# A Helical Minibinder Against the Thioredoxin-like Protein YusE

The target was the thioredoxin-like protein YusE from Paenibacillaceae, and the starting design was a 67-residue minibinder. All structures and binding effects described here were computed, not measured.

Target sequence: MNTKQSKITELNEKQLHALANIDIGKAAVLFTTPFCGTCKVALKMLEIVAETNVPYHLYQANINFTPFFREHWQIKSIPALVIIENGSIAKTIYAMRSVADLYEQLT

Starting design: DELEKLDYILEILRIEFLEALARYVAVRNGSSSGSGSSSSEEDELARELVLYIIIYRKIKIKKAQAQ

Predicted structure:
């Protein structure tokens, strides 16, 4: 019950192409795989941050189903949080150490 | 429901704050021993504590608005 709802929208590759072609201001995409323990921890931290009304639109994508973006955005490991500002990559974060760290990065 | 989720988050934040505080105290005590400089680590941890307070307060306000 408490974990059934998420403010973090999962995108497929078509939707990610749409996101990349539309300047929606600030967005962040967390790249994961389904059976990655550190990815689950990162997602939980990001979910807490999502409840604080940060100015970023928050998304998740399965790296195995987004091969164009894996290569195009040079994603080297997972989890990876790709920060997009005004239609381009501002940075990619691989070290997500704490809720506080993520909050600071997304404010 | 929304209130249960927010209560769970507040509990997580309280625990993480206490853990961060323990790390801060440990680093501060190590620095006072004169064994080396960790002032940048101490400052980073102090900033982390402030961020947890801010986050906690935002969730508390959100919970109050949902009631």
């Amino acid at each position: 019950m408490n974990t059934k709802q998420s403010k973090i929208t999962e995108l497929n590759e078509k939707q990610l192409h749409a996101l990349a072609n539309i300047d929606i201001g600030k967005a962040a995409v967390l790249f994961t795989t389904p059976f990655c323990g550190t990815c689950k921890v990162a997602l939980k931290m990001l979910e807490i941050v999502a409840e604080t009304n940060v100015p970023y639109h928050l998304y998740q994508a399965n790296i195995n189903f987004t091969p164009f973006f894996r290569e195009h955005w040079q994603i080297k490991s997972i989890p990876a949080l790709v920060i997009i500002e005004n239609g381009s990559i501002a940075k990619t974060i691989y070290a997500m150490r704490s809720v506080a760290d993520l909050y600071e990065q997304l404010t | 429901d929304e209130l249960e989720k927010l209560d769970y988050i507040l509990e997580i934040l309280r625990i993480e704050f206490l853990e961060a505080l323990a790390r801060y105290v440990a680093v501060r005590n190590g620095s006072s021993s004169g064994s080396g400089s960790s002032s940048s680590e101490e400052d980073e941890l102090a900033r982390e504590l402030v961020l947890y307070i801010i986050i906690y307060r935002k969730i508390k306000i959100k919970k109050a608005q949902a009631q």

The design laid two helices against a largely helical surface. On helix 1, Ile9 and Ile12 covered target Ile48, and Lys5 formed a salt bridge with target Glu51. On helix 2, Leu51, Tyr52, Ile54 and Ile55 spread over target Val99, Ala100 and Tyr103. Flanking them, binder Arg47 paired with target Glu104, and binder Lys62 with target Glu51.

## 1. Position 9

With methionine in place of Ile9, interaction with the target was predicted to be disfavoured. Methionine kept the contacts with target Ile48 and Glu51 and added target Glu47, while binder Leu13 settled against target Ile48. These gains did not explain the result, though a more flexible side chain may cost more to immobilise.

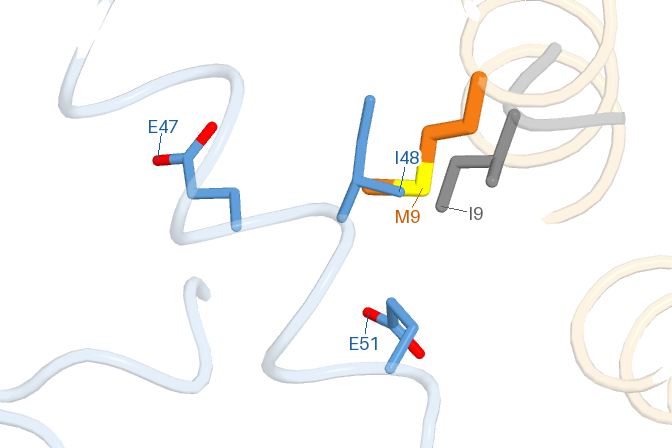
Methionine (orange) in place of Ile9 (gray), with target Glu47, Ile48 and Glu51 in blue. Each close-up shows one of several predicted models, with close polar atoms joined by dashes; the text follows the consensus of the predictions, so the two can differ.

## 2. Position 55

Valine in place of Ile55 was compared with the working design, and its predicted binding was far worse. Isoleucine had spanned target Val99 and Tyr103, whereas valine, one carbon smaller, reached only Tyr103. The mutation probably left a gap in the hydrophobic interface.

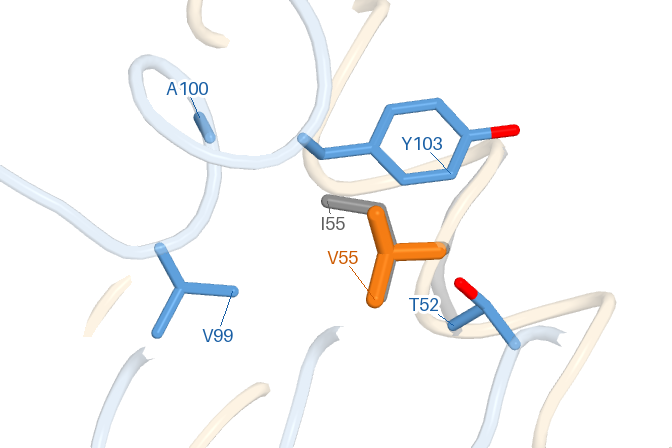
Valine in place of Ile55, near target Val99 and Tyr103.

## 3. Positions 5, 48 and 55

For alanine in place of Lys5 and histidines in place of Glu48 and Ile55, computed binding was sharply down. The variant could not be placed reliably on the target. Alanine could not keep the salt bridge to target Glu51, and polar histidine may have suited target Val99 and Tyr103 poorly, but the effects were not separable.

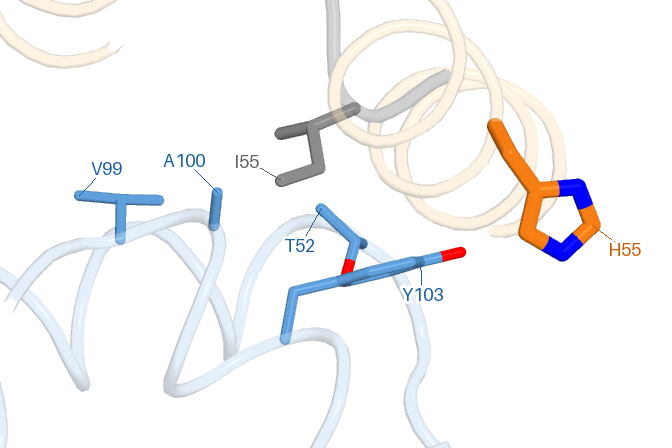
Histidine in place of Ile55, overlaid on the earlier pose near target Val99 and Tyr103.

## 4. Position 58

With isoleucine in place of Lys58, the modelled interaction was favoured. Lysine had lain against target Tyr103 and hydrogen-bonded to it. Isoleucine gave up the bond, kept the nonpolar contact and took over the contact with target Thr52 from binder Ile59. A branched hydrocarbon apparently fitted between ring and threonine better than a long, charged chain. This variant became the working design.

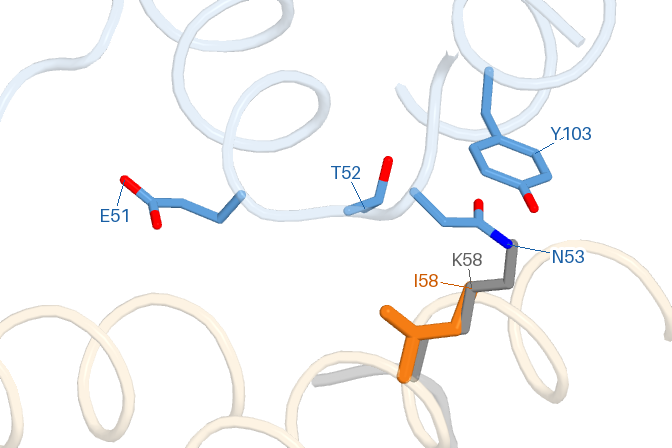
Isoleucine in place of Lys58, near target Thr52 and Tyr103.

## 5. Positions 2, 52 and 59

Threonine in place of Glu2, tryptophan in place of Tyr52 and lysine in place of Ile59 gave far worse predicted binding than the working design. No dependable bound arrangement emerged. Extra bulk over target Ala100, or a charge where isoleucine had met target Glu51, may have outweighed any relief of repulsion between binder Glu2 and that glutamate.

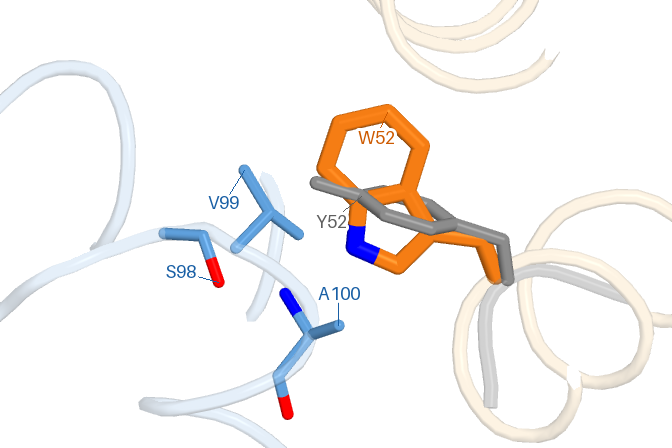
Tryptophan in place of Tyr52, overlaid on the earlier pose near target Ser98, Val99 and Ala100.

## 6. Position 9

For methionine in place of Ile9, now alongside Ile58, computed binding was steeply down. Methionine again added target Glu47, and binder Leu13 gained contact with target Ile48 and Val99. Binder Lys62, however, lost its hydrogen bond to the backbone of target Glu51, which may have contributed.

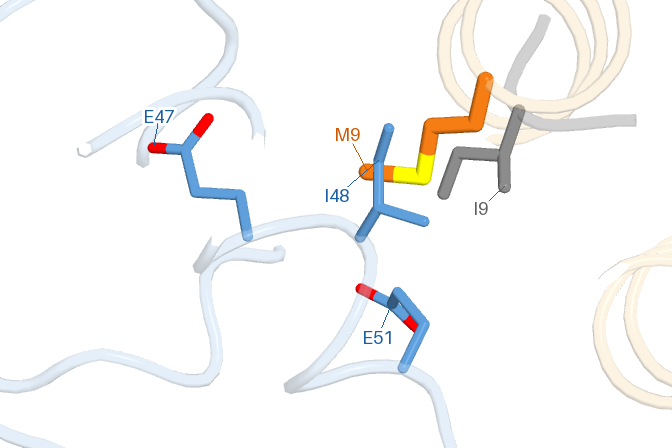
Methionine in place of Ile9, near target Glu47, Ile48 and Glu51.

## 7. Position 32

With aspartate in place of Ser32, the predicted interaction was essentially unaffected. Neither residue made lasting contact with the target, so the new charge presumably had little to act on. Serine was retained.

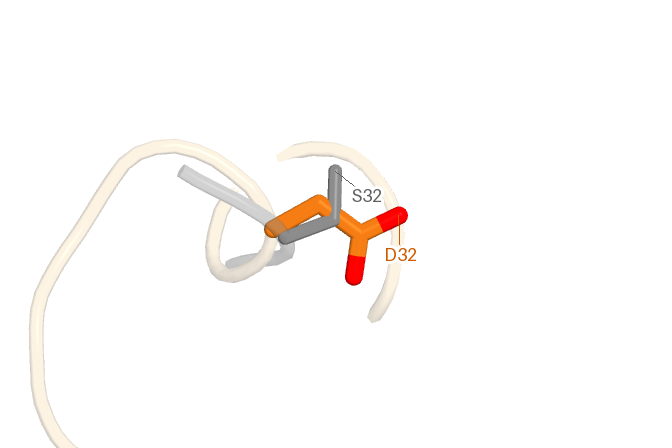
Aspartate in place of Ser32, with no target residue nearby.

## 8. Positions 5, 31 and 52

Arginine in place of Lys5, proline in place of Ser31 and threonine in place of Tyr52 were together judged far worse in modelled binding. Arginine kept the salt bridge to target Glu51 but lost lysine's contacts with target Met1 and the Gln5 backbone. Threonine only grazed target Ala100, and binder Ile54 left target Tyr103. Losing the aromatic cover was a plausible cause, although proline, outside the interface, could also have disturbed its helix.

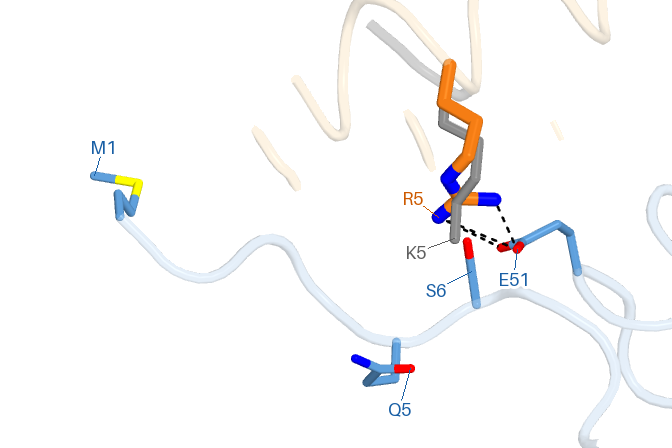
Arginine in place of Lys5, near target Met1, Gln5 and Glu51.

## 9. Positions 2, 5 and 47

For histidine in place of Glu2, leucine in place of Lys5 and tyrosine in place of Arg47, predicted binding was down. A repulsion near target Glu51 disappeared, but so did the salt bridges from Lys5 to target Glu51 and from Arg47 to target Glu104. Leucine still touched target Met1 and tyrosine leaned on target Glu104, apparently poor substitutes for charge pairing.

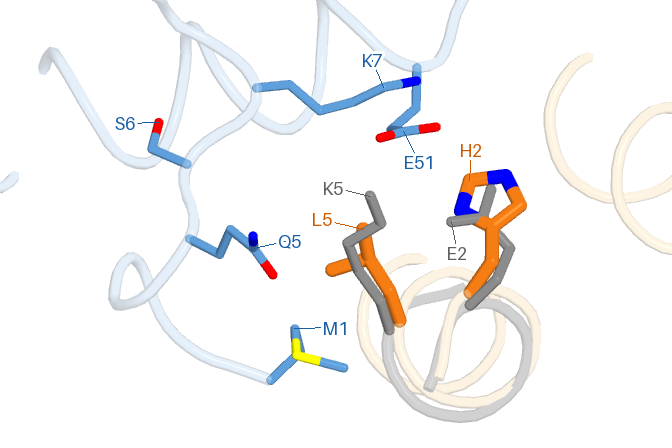
Leucine in place of Lys5 and histidine in place of Glu2, near target Met1, Lys7 and Glu51.

## 10. Position 59

With tyrosine in place of Ile59, the computed interaction was strongly disfavoured. Isoleucine had rested against target Glu51, whereas the variant yielded no trustworthy complex. The ring was probably too large for the space beside the target helix.

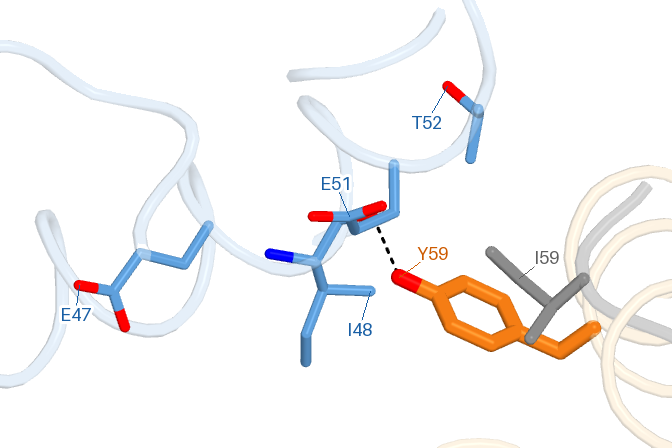
Tyrosine in place of Ile59, near target Ile48, Glu51 and Thr52.

## 11. Position 13

Alanine in place of Leu13 was predicted to bind far worse than the working design. Leucine had only brushed target Ile48 and Val99, yet without it the binder's placement became uncertain. Such light contacts hardly explained the loss; leucine may also have braced the binder's own helices.

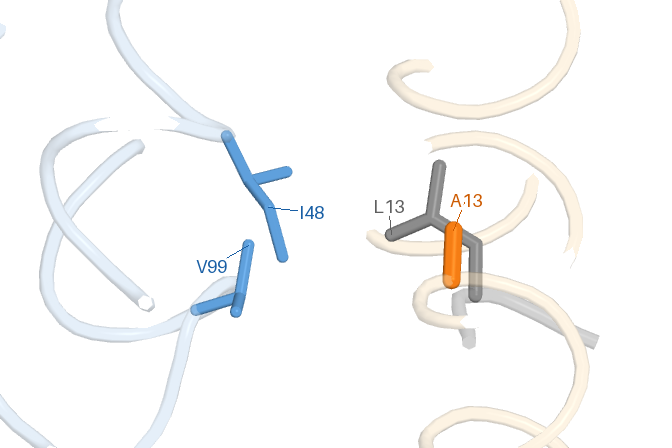
Alanine in place of Leu13, near target Ile48 and Val99.

## 12. Position 52

For valine in place of Tyr52, modelled binding was sharply down. Like threonine earlier, valine scarcely reached target Ala100, and binder Ile54 lost target Tyr103. New hydrogen bonds from binder Asp1 to target Gln5, and from binder Glu16 to the backbone of target Val99 and Ala100, did not compensate. The small alanine seemed to need a broad partner to cover it.

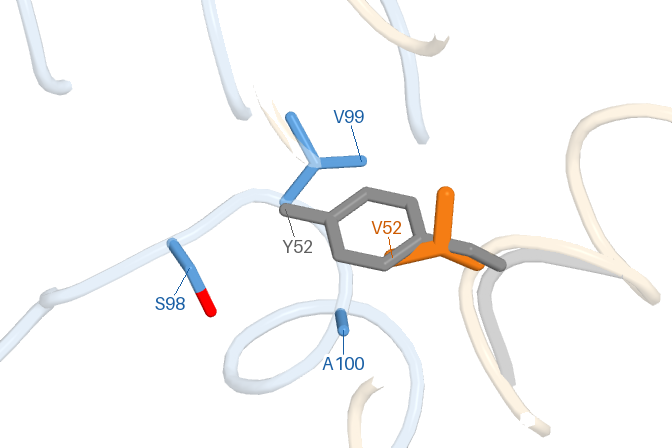
Valine in place of Tyr52, near target Ser98, Val99 and Ala100.

## 13. Positions 6, 9 and 16

With phenylalanine in place of Leu6, methionine in place of Ile9 and glutamine in place of Glu16, the predicted interaction was favoured. Phenylalanine lay against target Glu51, which leucine had hardly reached, and methionine again added target Glu47. Where glutamate had skimmed target Val99, glutamine hydrogen-bonded to its backbone and touched target Ser98. Binder Tyr8 engaged target Lys44 and binder Leu13 met target Ile48. The repulsion at binder Glu2 disappeared, while binder Ile54 and Ile58 lost target Tyr103.

Since methionine alone had twice lowered predicted binding, the benefit probably came from its companions or from the combination. All three mutations entered the working design.

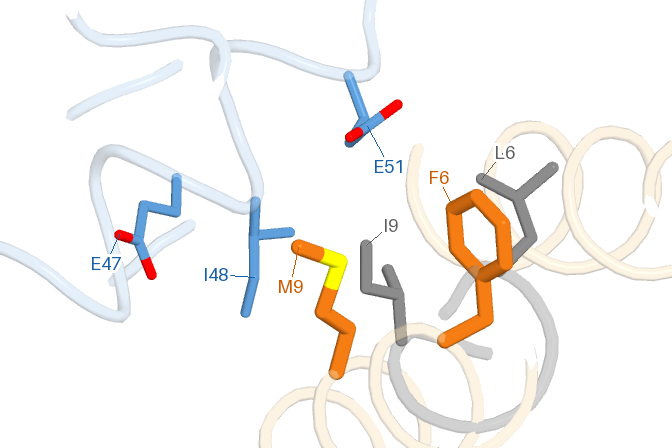
Methionine in place of Ile9 and phenylalanine in place of Leu6, near target Glu47, Ile48 and Glu51.

## 14. Positions 18, 20 and 25

Proline in place of Leu18, with arginines in place of Ala20 and Val25, was judged far worse in computed binding. None of the original residues had consistently touched the target, yet the variant found no convincing bound position. Damage to helix 1 was a likely reason.

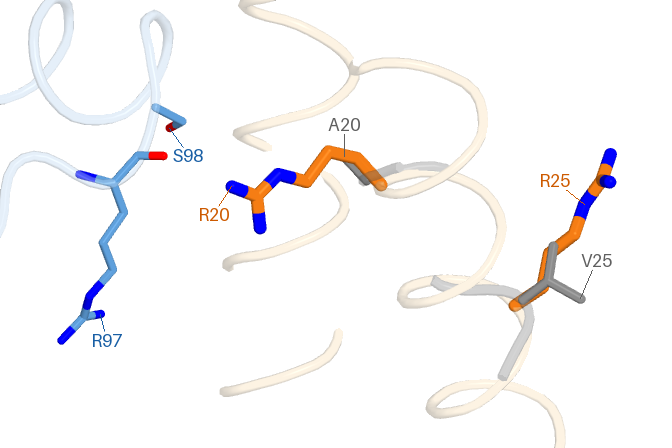
Arginines in place of Ala20 and Val25, overlaid on the earlier pose near target Arg97 and Ser98.

## 15. Position 18

For proline in place of Leu18 alone, predicted binding was steeply down, again without a reliable complex. Proline lacks the backbone amide hydrogen that a helix uses, and probably broke helix 1. It was enough to account for the preceding result, leaving the arginines' effect unknown.

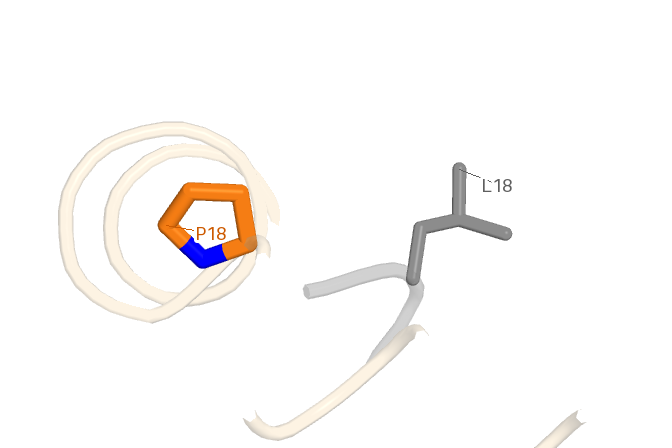
Proline in place of Leu18, overlaid on the earlier pose with no target residue nearby.

## 16. Position 5

With arginine in place of Lys5, the modelled interaction was largely unaffected. Both formed the salt bridge to target Glu51, suggesting that charge mattered more than shape and that the loss in trial 8 arose from the other mutations. Lysine stayed.

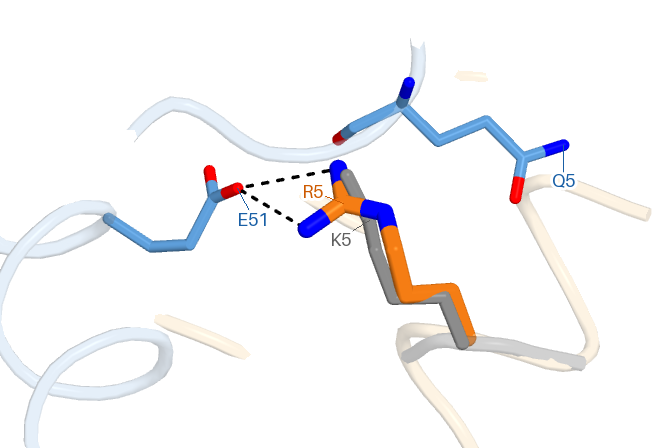
Arginine in place of Lys5, near target Gln5 and Glu51.

## 17. Position 8

Glutamate in place of Tyr8 was about equivalent to the working design in predicted binding. Tyrosine's hydrogen bond and close contact with target Lys44 gave way to a salt bridge, apparently an even exchange. Tyrosine was kept.

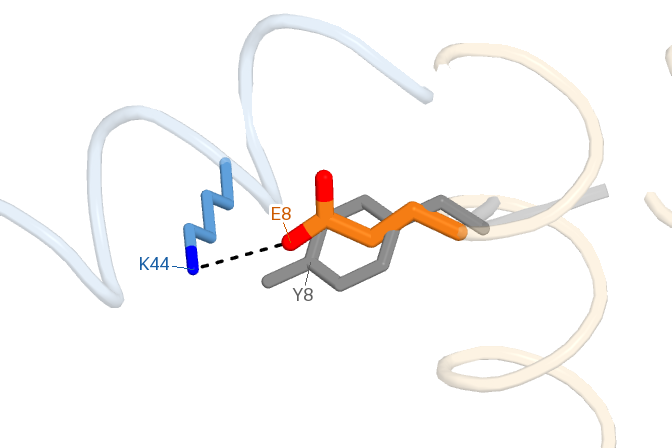
Glutamate in place of Tyr8, near target Lys44.

## The final design and the target's preferences

The best design was that of trial 13, carrying Phe6, Met9, Gln16 and Ile58. Its interface was modelled with confidence, and its predicted binding was far better than that of the starting design.

Final design: DELEKFDYMLEILRIQFLEALARYVAVRNGSSSGSGSSSSEEDELARELVLYIIIYRIIKIKKAQAQ

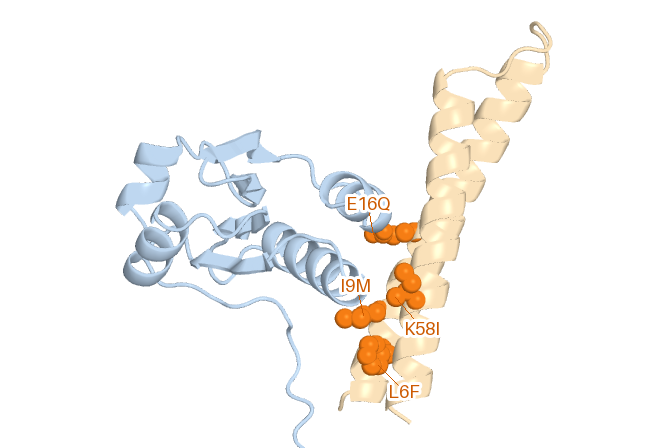
The final complex, with the target pale blue, the binder pale orange and side chains that differ from the start as orange spheres.

The predictions favoured closely fitted hydrophobic cover over target Ile48, Val99, Ala100 and Tyr103. The binder supplied it through aliphatic side chains at positions 13, 55 and 59 and tyrosine at 52, supported by the untested Ile12 and Leu51. Isoleucine was preferred to lysine at 58, beside target Thr52. Binder Phe6, Met9 and Gln16 were favoured as a set.

Around this core, the predictions favoured keeping positive residues at binder positions 5 and 47, opposite target Glu51 and Glu104, although neither charge was removed alone. Target Lys44 accepted either tyrosine or glutamate at position 8. The changes to avoid were smaller side chains at 13, 52 or 55, a bulky ring at 59, methionine at 9 on its own, and proline in the middle of helix 1.